Client: The target is a cold-shock protein from Pseudomonas: MSDKIGRTGKVRDMDEVDKFGHIDVKYDKKLVYLPPEQAGDLEDGVEVVFDIEVVNGKPHAVNVKRK

The starting nanobody, numbered sequentially along its chain: QVQLVESGGGLVQAGGSLRLSCAVSGRLPDNQRLGWFRQAPGKEREFVAGIDWFFGVTYVADSAKGRFTISRDNAKNSVYLQMDSLKPEDTALYYCAANRIGGRRSISRPEGYAYWGQGTQVTVSS

Co-folded model of the target and the binder:
Amino acid sequence: MSDKIGRTGKVRDMDEVDKFGHIDVKYDKKLVYLPPEQAGDLEDGVEVVFDIEVVNGKPHAVNVKRK
Amino acid sequence: QVQLVESGGGLVQAGGSLRLSCAVSGRLPDNQRLGWFRQAPGKEREFVAGIDWFFGVTYVADSAKGRFTISRDNAKNSVYLQMDSLKPEDTALYYCAANRIGGRRSISRPEGYAYWGQGTQVTVSS
């Protein structure tokens, strides 16, 4: 439970047009997906606090905020 | 380092279907993006569909929505474009493309891609 809440990491791989990316941290050995609805104006290198929701076995970031 | 080989093109009647395949011969990291583009004679290369490889999240051009589906097969290291309800306007050379890791990131723009296949011809007759 706590391994999915209040995680931190840096934004990476942000798409210039479609605004999805990743967070540079591993959960269950997998990179974390940053969906466009969570990304706002985030840019690569920004540190964020977030929770994890597993979707189809892969970690997605939710409740994303700048640290 | 990434090599891409398209296949599955051909001649089809309007209303028909084709499935294009893109075999990828390199290892794909979890931040790899791939796309399908097309180019008709005298026109610029046009985005058709793209995929964030590891996560399977897809992006489809408005002209193809509801008709074309991009997908992947991890076991075969391949990307597919299922094309249904084909129209003569879909006639083009179809290219598979992959981004350079660390390069420009734009899944829907050709400038976001560094590696391109040779293309496979799709011809839709009326």
């Amino acid at each position: 439970m706590s391994d999915k809440i209040g995680r931190t990491g840096k934004v990476r791989d942000m798409d210039e047009v479609d605004k999805f990316g990743h967070i540079d941290v591993k959960y269950d050995k997998k990179l974390v997906y940053l969906p466009p609805e969570q990304a706002g104006d985030l840019e690569d290198g920004v540190e964020v606090v977030f929770d994890i929701e597993v979707v189809n076995g892969k970690p997605h970031a939710v409740n994303v905020k700048r640290k | 380092q990434v090599q891409l080989v398209e296949s599955g093109g051909g001649l089809v009647q309007a209303g028909g279907s084709l499935r294009l395949s893109c075999a990828v011969s390199g290892r794909l990291p979890d931040n790899q993006r791939l796309g399908w583009f097309r180019q008709a004679p005298g026109k610029e290369r046009e985005f058709v569909a793209g995929i964030d490889w590891f996560f399977g999240v897809t992006y489809v051009a408005d002209s193809a929505k509801g008709r074309f589906t991009i997908s992947r097969d991890n076991a075969k290291n391949s990307v597919y474009l299922q094309m249904d309800s084909l129209k003569p306007e879909d006639t083009a050379l179809y290219y598979c493309a992959a981004n350079r890791i660390g390069g420009r990131r734009s899944i829907s723009r050709p400038e976001g891609y560094a590696y391109w296949g040779q293309g496979t011809q799709v011809t839709v007759s009326s």

Consultant: All structures and binding outcomes here come from computation, not measurement.

Client: Binder Asp30 rests against target Leu31, while binder Arg33 hydrogen-bonds to the target's Asp13 backbone and lies against its Phe20. Would Asp30Ser with Arg33Gln likely compromise the hold?

Consultant: Yes, the predicted hold weakens, and no reliable pose emerges. Glutamine may lack arginine's reach and charge beside this acidic loop, though either mutation could be responsible.

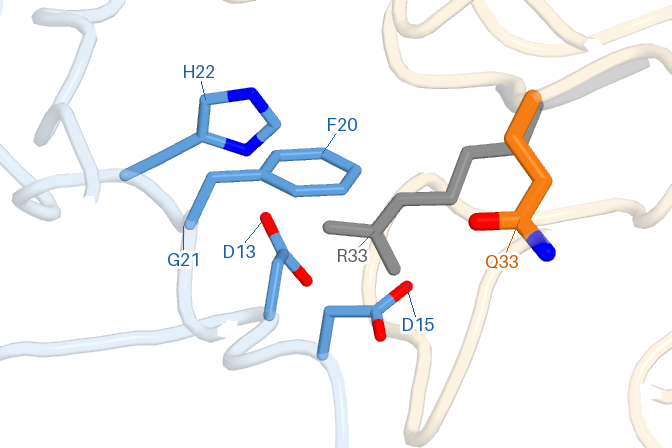
Arg33Gln overlaid on the earlier pose near target Asp13 and Phe20, with the old side chain gray, the new one orange and target residues blue. These views use one predicted model apiece and draw its polar contacts as dashes; a bond that most other predictions lack is treated as absent in the text.

Client: Binder Asp52 touches target Phe20 and hydrogen-bonds to His22; binder Ser106 grazes target Asp15 and Val17. Does Asp52Tyr with Ser106Tyr reduce how well the binder holds on?

Consultant: Yes, the modelled hold is reduced, with the placement uncertain. Two large rings replace small side chains, so crowding is plausible at either site.

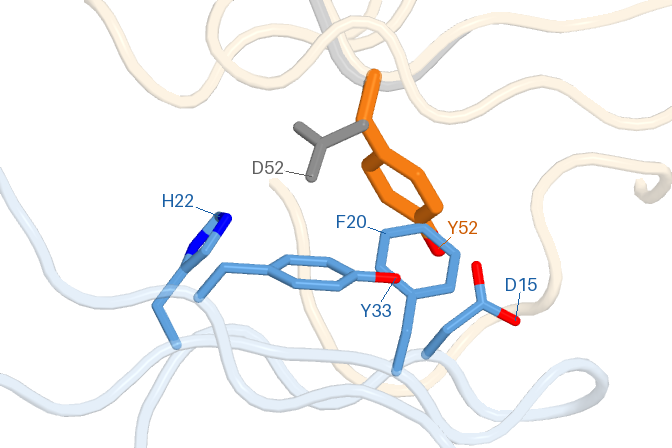
Asp52Tyr overlaid on the earlier pose near target Phe20 and His22.

Client: Binder Asn31 hydrogen-bonds to target Asp13. Binder Phe54 lies against target Lys30 and Lys58, its backbone bonding to the latter. How would Asn31Leu, Asp52Asn and Phe54His together change engagement?

Consultant: They weaken predicted engagement and leave no dependable pose. Leucine's side chain cannot hydrogen-bond, and histidine offers the lysines less nonpolar surface, but the three effects cannot be separated.

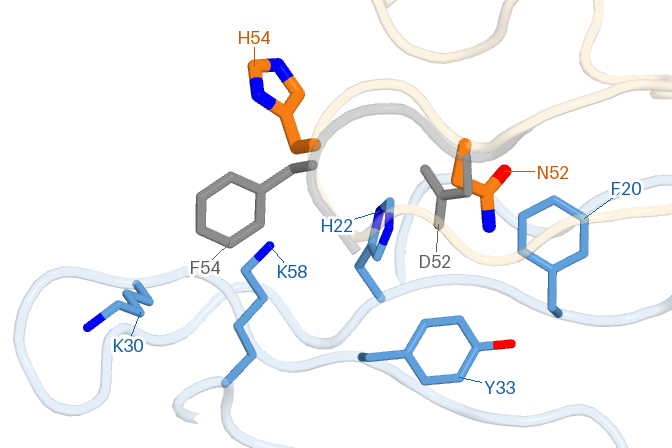
Asp52Asn and Phe54His overlaid on the earlier pose near target His22, Lys30 and Lys58.

Client: Binder Val57 touches target Tyr33. Binder Arg105 meets the target's Asp13, bonds to its Met14 and Glu16 backbones, and forms a salt bridge with its Asp44. Is the binder worse after Val57Lys with Arg105Tyr?

Consultant: Yes, it is expected to bind worse, and its position is unresolved. Tyrosine removes a positive charge from acidic surroundings, while lysine puts one at a nonpolar contact; either might hurt.

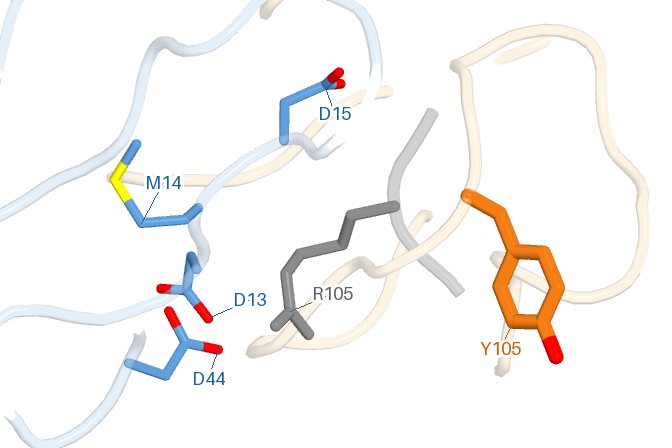
Arg105Tyr near target Asp13, Met14 and Asp44.

Client: Next to Phe54, binder Phe55 contacts target His22, Tyr33 and Lys58. Would Phe54Tyr with Phe55Gly leave it binding any differently from the running best?

Consultant: No, essentially no differently in the prediction, so the starting design stays. Tyr54 touches target Lys30 and hydrogen-bonds to the Lys29 backbone, while Gly55 only brushes Lys58. Elsewhere, binder Arg33 reaches target Asp15 and binder Arg105 loses its salt bridge. New contacts may offset the missing ring.

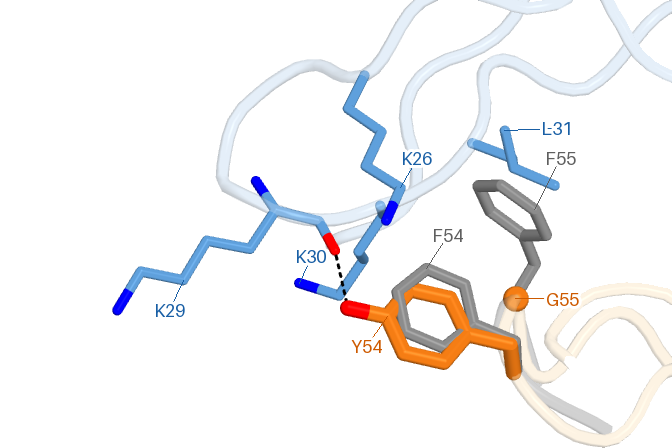
Phe54Tyr and Phe55Gly near target Lys29 and Lys30, with the old binder overlaid on the new pose.

Client: Back to binder Asp52, beside target Phe20 and His22. Is my colleague right that the Asp52Lys mutant binds more poorly than the running best?

Consultant: Yes, the prediction agrees, and gives no trustworthy pose. A long, positive side chain probably fits badly where a short one sat against those rings.

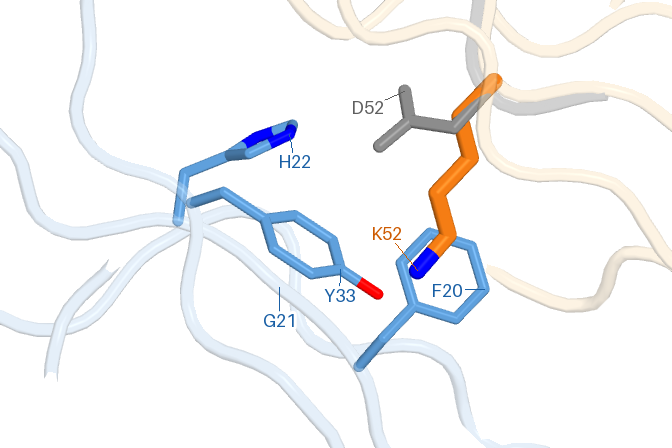
Asp52Lys overlaid on the earlier pose near target Phe20 and His22.

Client: Binder Asn31 and Arg105 both contact target Asp13. Would Asn31Arg with Arg105Asp likely compromise the hold?

Consultant: Yes, likely compromising it, with no clear placement. Aspartate at 105 would face target Asp13 and Asp44, so repulsion is plausible, though the bulkier Arg31 may contribute.

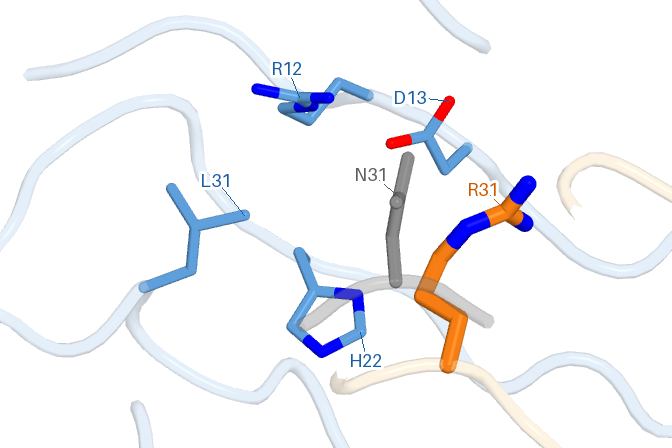
Asn31Arg near target Arg12 and Asp13.

Client: Binder Phe55 sits among target His22, Tyr33 and Lys58. Does Phe55Lys reduce the hold?

Consultant: Yes, the computed hold is reduced and the pose uncertain. Since glycine is tolerated alongside Tyr54, the trouble may be a positive charge near target Lys58 more than the lost ring.

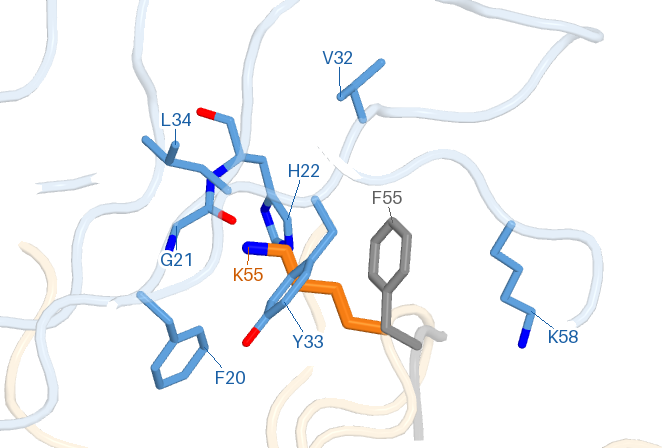
Phe55Lys overlaid on the earlier pose near target His22, Tyr33 and Lys58.

Client: Binder Tyr59 lies against target Asp18 and Phe20. How would Tyr59Phe change engagement?

Consultant: It strengthens predicted engagement, and this mutant becomes the running best. Phe59 keeps both contacts, and binder Arg33 now also leans on target Asp13. The hydroxyl has no evident bonding partner, so removing it may spare the cost of burying a polar group.

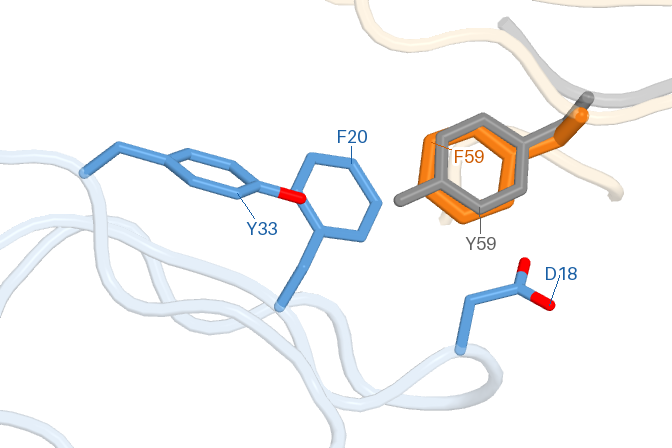
Tyr59Phe near target Asp18 and Phe20.

Client: Binder Arg33 now contacts target Asp13 and Phe20, and binder Arg109 skims target Val17. Is the binder worse after Arg33Pro with Arg109Ser?

Consultant: Yes, it is predicted to bind far worse, without a settled pose. Two positive charges disappear opposite an acidic loop, and proline loses arginine's hydrogen bond and may distort the binder's backbone.

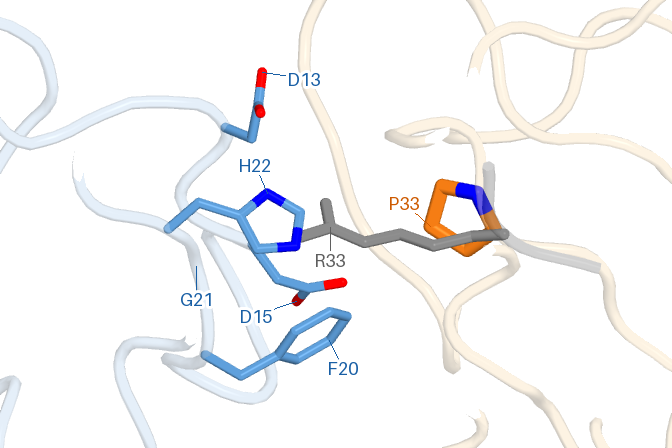
Arg33Pro near target Asp13, Asp15 and Phe20.

Client: Binder Asp30 touches target Leu31, and binder Phe59 covers target Asp18 and Phe20. Would Asp30Asn with Phe59Ile leave it binding differently?

Consultant: Yes, much more weakly in the model, with no credible pose. Branched isoleucine may not reproduce a flat ring's fit against target Phe20, although Asn30 could share the blame.

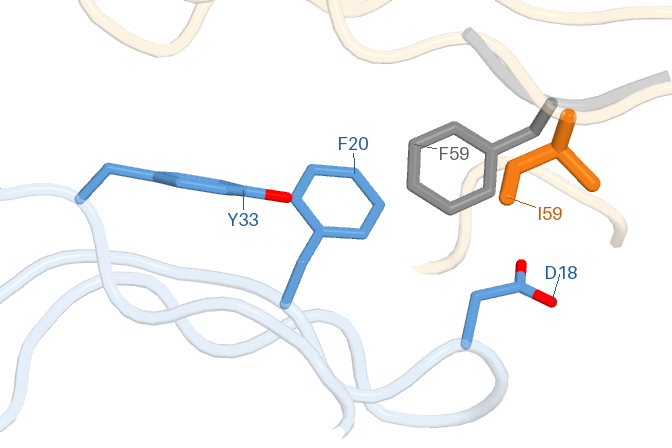
Phe59Ile near target Asp18 and Phe20.

Client: Binder Arg105 contacts target Asp13, Glu16 and Asp44, while binder Ser106 grazes target Asp15 and Val17. Is it true that Arg105Lys with Ser106Thr binds more poorly than the running best?

Consultant: No, it is predicted to bind more strongly, and both mutations carry forward. Lys105 keeps those contacts, including the salt bridge, and also rests against target Met14; Thr106 remains peripheral. Binder Asp30 gains a hydrogen bond to the target's Leu31 backbone. Lysine may fit better while preserving the charge, but its effect is not isolated.

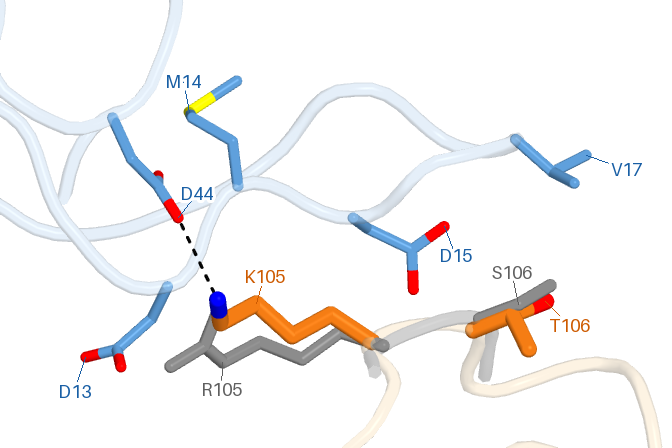
Arg105Lys and Ser106Thr near target Met14, Val17 and Asp44.

Client: Binder Asp52 still touches target Phe20 and bonds to His22. Would Asp52Thr likely compromise the hold?

Consultant: Unlikely; the hold probably stays about the same, and Asp52 is retained. Thr52 keeps the Phe20 contact but loses the hydrogen bond. Among other shifts, binder Arg33 gains a salt bridge to target Asp15, perhaps compensating. A compact side chain seems acceptable here even without the charge.

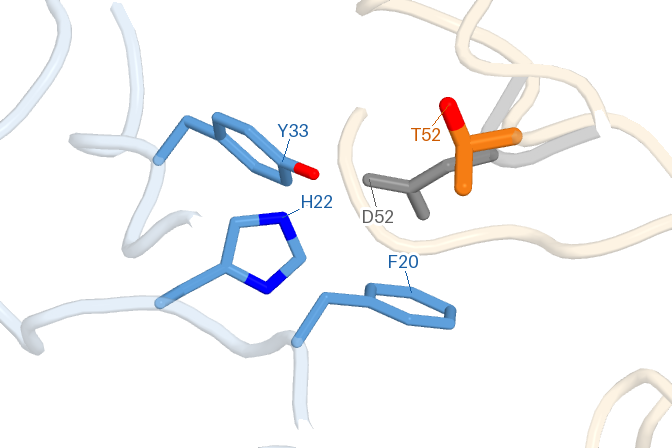
Asp52Thr near target Phe20 and His22.

Client: Binder Ser108 lightly touches target Val17 and Asp18, and hydrogen-bonds to Asp18 in the starting design. Does Ser108Val reduce the hold?

Consultant: Yes, the predicted hold drops sharply, and no convincing pose remains. Such light contact hardly explains that, but a branched, nonpolar group may sit poorly beside the carboxylate.

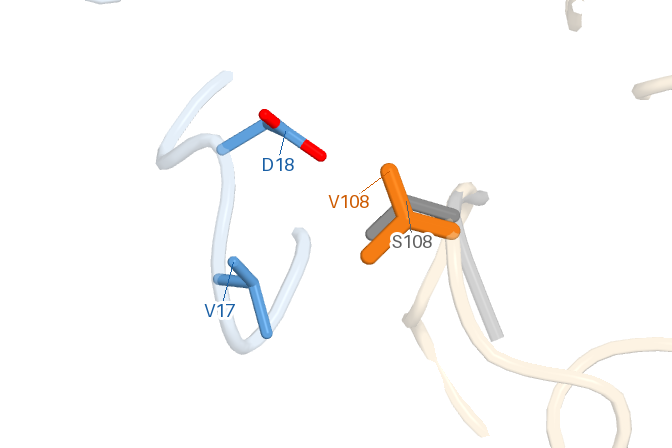
Ser108Val overlaid on the earlier pose near target Val17 and Asp18.

Client: Binder Phe55 now spans target His22, Leu31, Val32, Tyr33 and Lys58, and binder Arg104 forms a salt bridge with target Glu16. How would Phe55Leu with Arg104Trp change engagement?

Consultant: They greatly weaken modelled engagement. Leu55 keeps only target Tyr33 and a backbone hydrogen bond to Lys58, while Trp104 merely brushes target Asp13, Met14 and Asp15. The lost salt bridge and reduced packing could both matter.

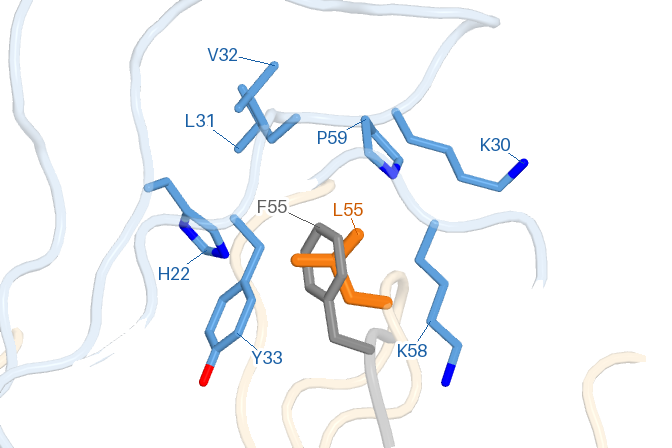
Phe55Leu near target His22, Tyr33 and Lys58.

Client: Binder Phe54 lies against target Lys30 and Lys58, with a backbone bond to Lys58. Binder Ile101 and Ala114, in CDR3, make no lasting target contact. Is the binder worse after Phe54Trp, Ile101Pro and Ala114Asp?

Consultant: No, it is predicted to bind far better, and all three join the running best. Trp54 contacts only target Lys58, without the backbone bond, and Pro101 and Asp114 stay off the interface. Binder Arg33 gains a salt bridge to target Asp15 and binder Phe55 reaches target Pro59, while binder Asp30 leaves target Leu31. These contacts do not explain so large a gain. The broader ring may suit lysine, or proline may stiffen CDR3, but no single mutation can be credited.

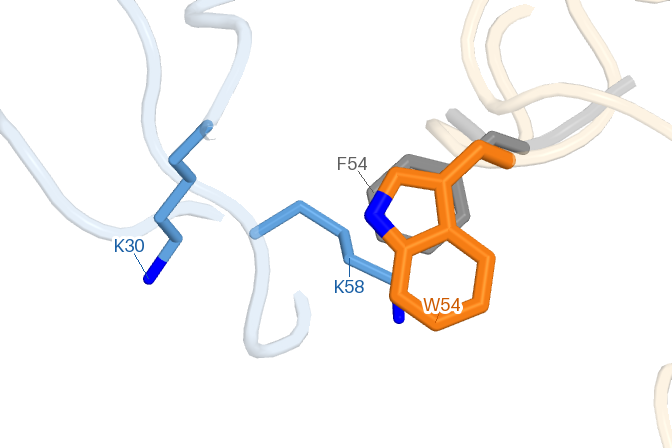
Phe54Trp near target Lys30 and Lys58.

Client: Binder Lys105 touches target Asp13 and shares a backbone bond with Glu16; binder Ser108 now hydrogen-bonds to target Asp18. Would Lys105Arg with Ser108Asn leave it binding differently?

Consultant: Yes, far more weakly by prediction. Arg105 adds a salt bridge to target Asp13 and Asn108 keeps the Asp18 bond, yet binder Phe59 and Ile107 lose contact with Asp18, and binder Arg109 with target Val17. As with valine, a larger residue at 108 may displace the target's loop, though the return to arginine could contribute.

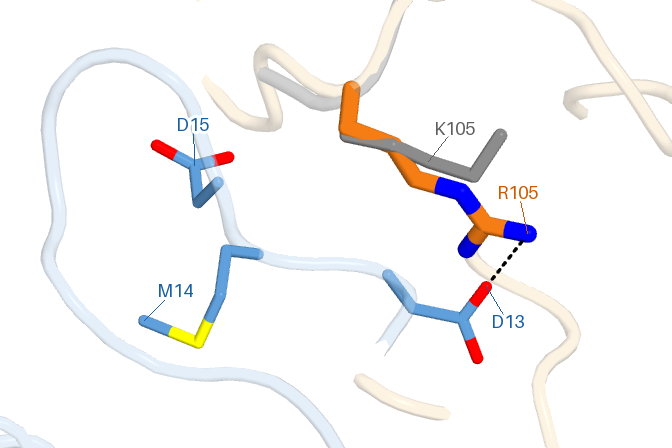
Lys105Arg near target Asp13, Met14 and Asp15.

Client: Which design comes out best overall?

Consultant: The one carrying Phe54Trp, Tyr59Phe, Ile101Pro, Arg105Lys, Ser106Thr and Ala114Asp. It is predicted to bind far better than the start, with a confidently modelled interface.

Its sequence is: QVQLVESGGGLVQAGGSLRLSCAVSGRLPDNQRLGWFRQAPGKEREFVAGIDWWFGVTFVADSAKGRFTISRDNAKNSVYLQMDSLKPEDTALYYCAANRPGGRKTISRPEGYDYWGQGTQVTVSS

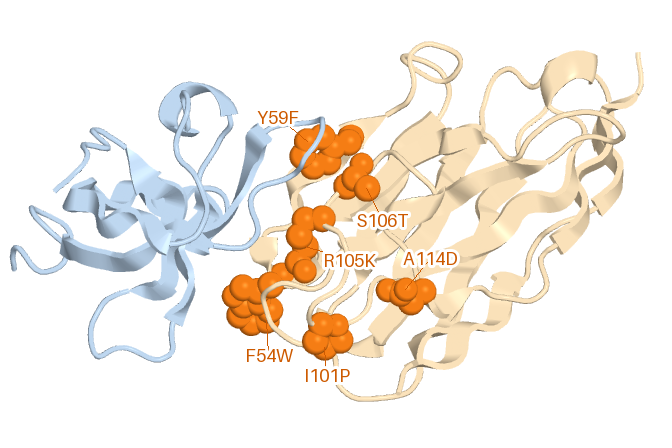
The final complex, with the target pale blue, the binder pale orange and side chains that differ from the start as orange spheres.

Client: What does this target want from a binder?

Consultant: Along the target's acidic loop, Asp13 to Asp18, the predictions favor positive charges at binder Arg33, Arg104 and Lys105, hydrogen bonds from Asn31 and the Ile107 backbone, and a small polar Ser108. Against the target's Phe20, His22, Tyr33 and Lys58, they favor binder rings at Trp54, Phe55 and Phe59, a nonpolar Val57, and a compact aspartate or threonine at 52. The ring at 55 can go, at least when paired with Tyr54.

They disfavor lysine at binder positions 52 and 55, and valine at 108. On the less certain evidence of combined mutations, they also argue against bulky rings at 52, losing the ring at 59, and removing the positive charges that face the acidic loop.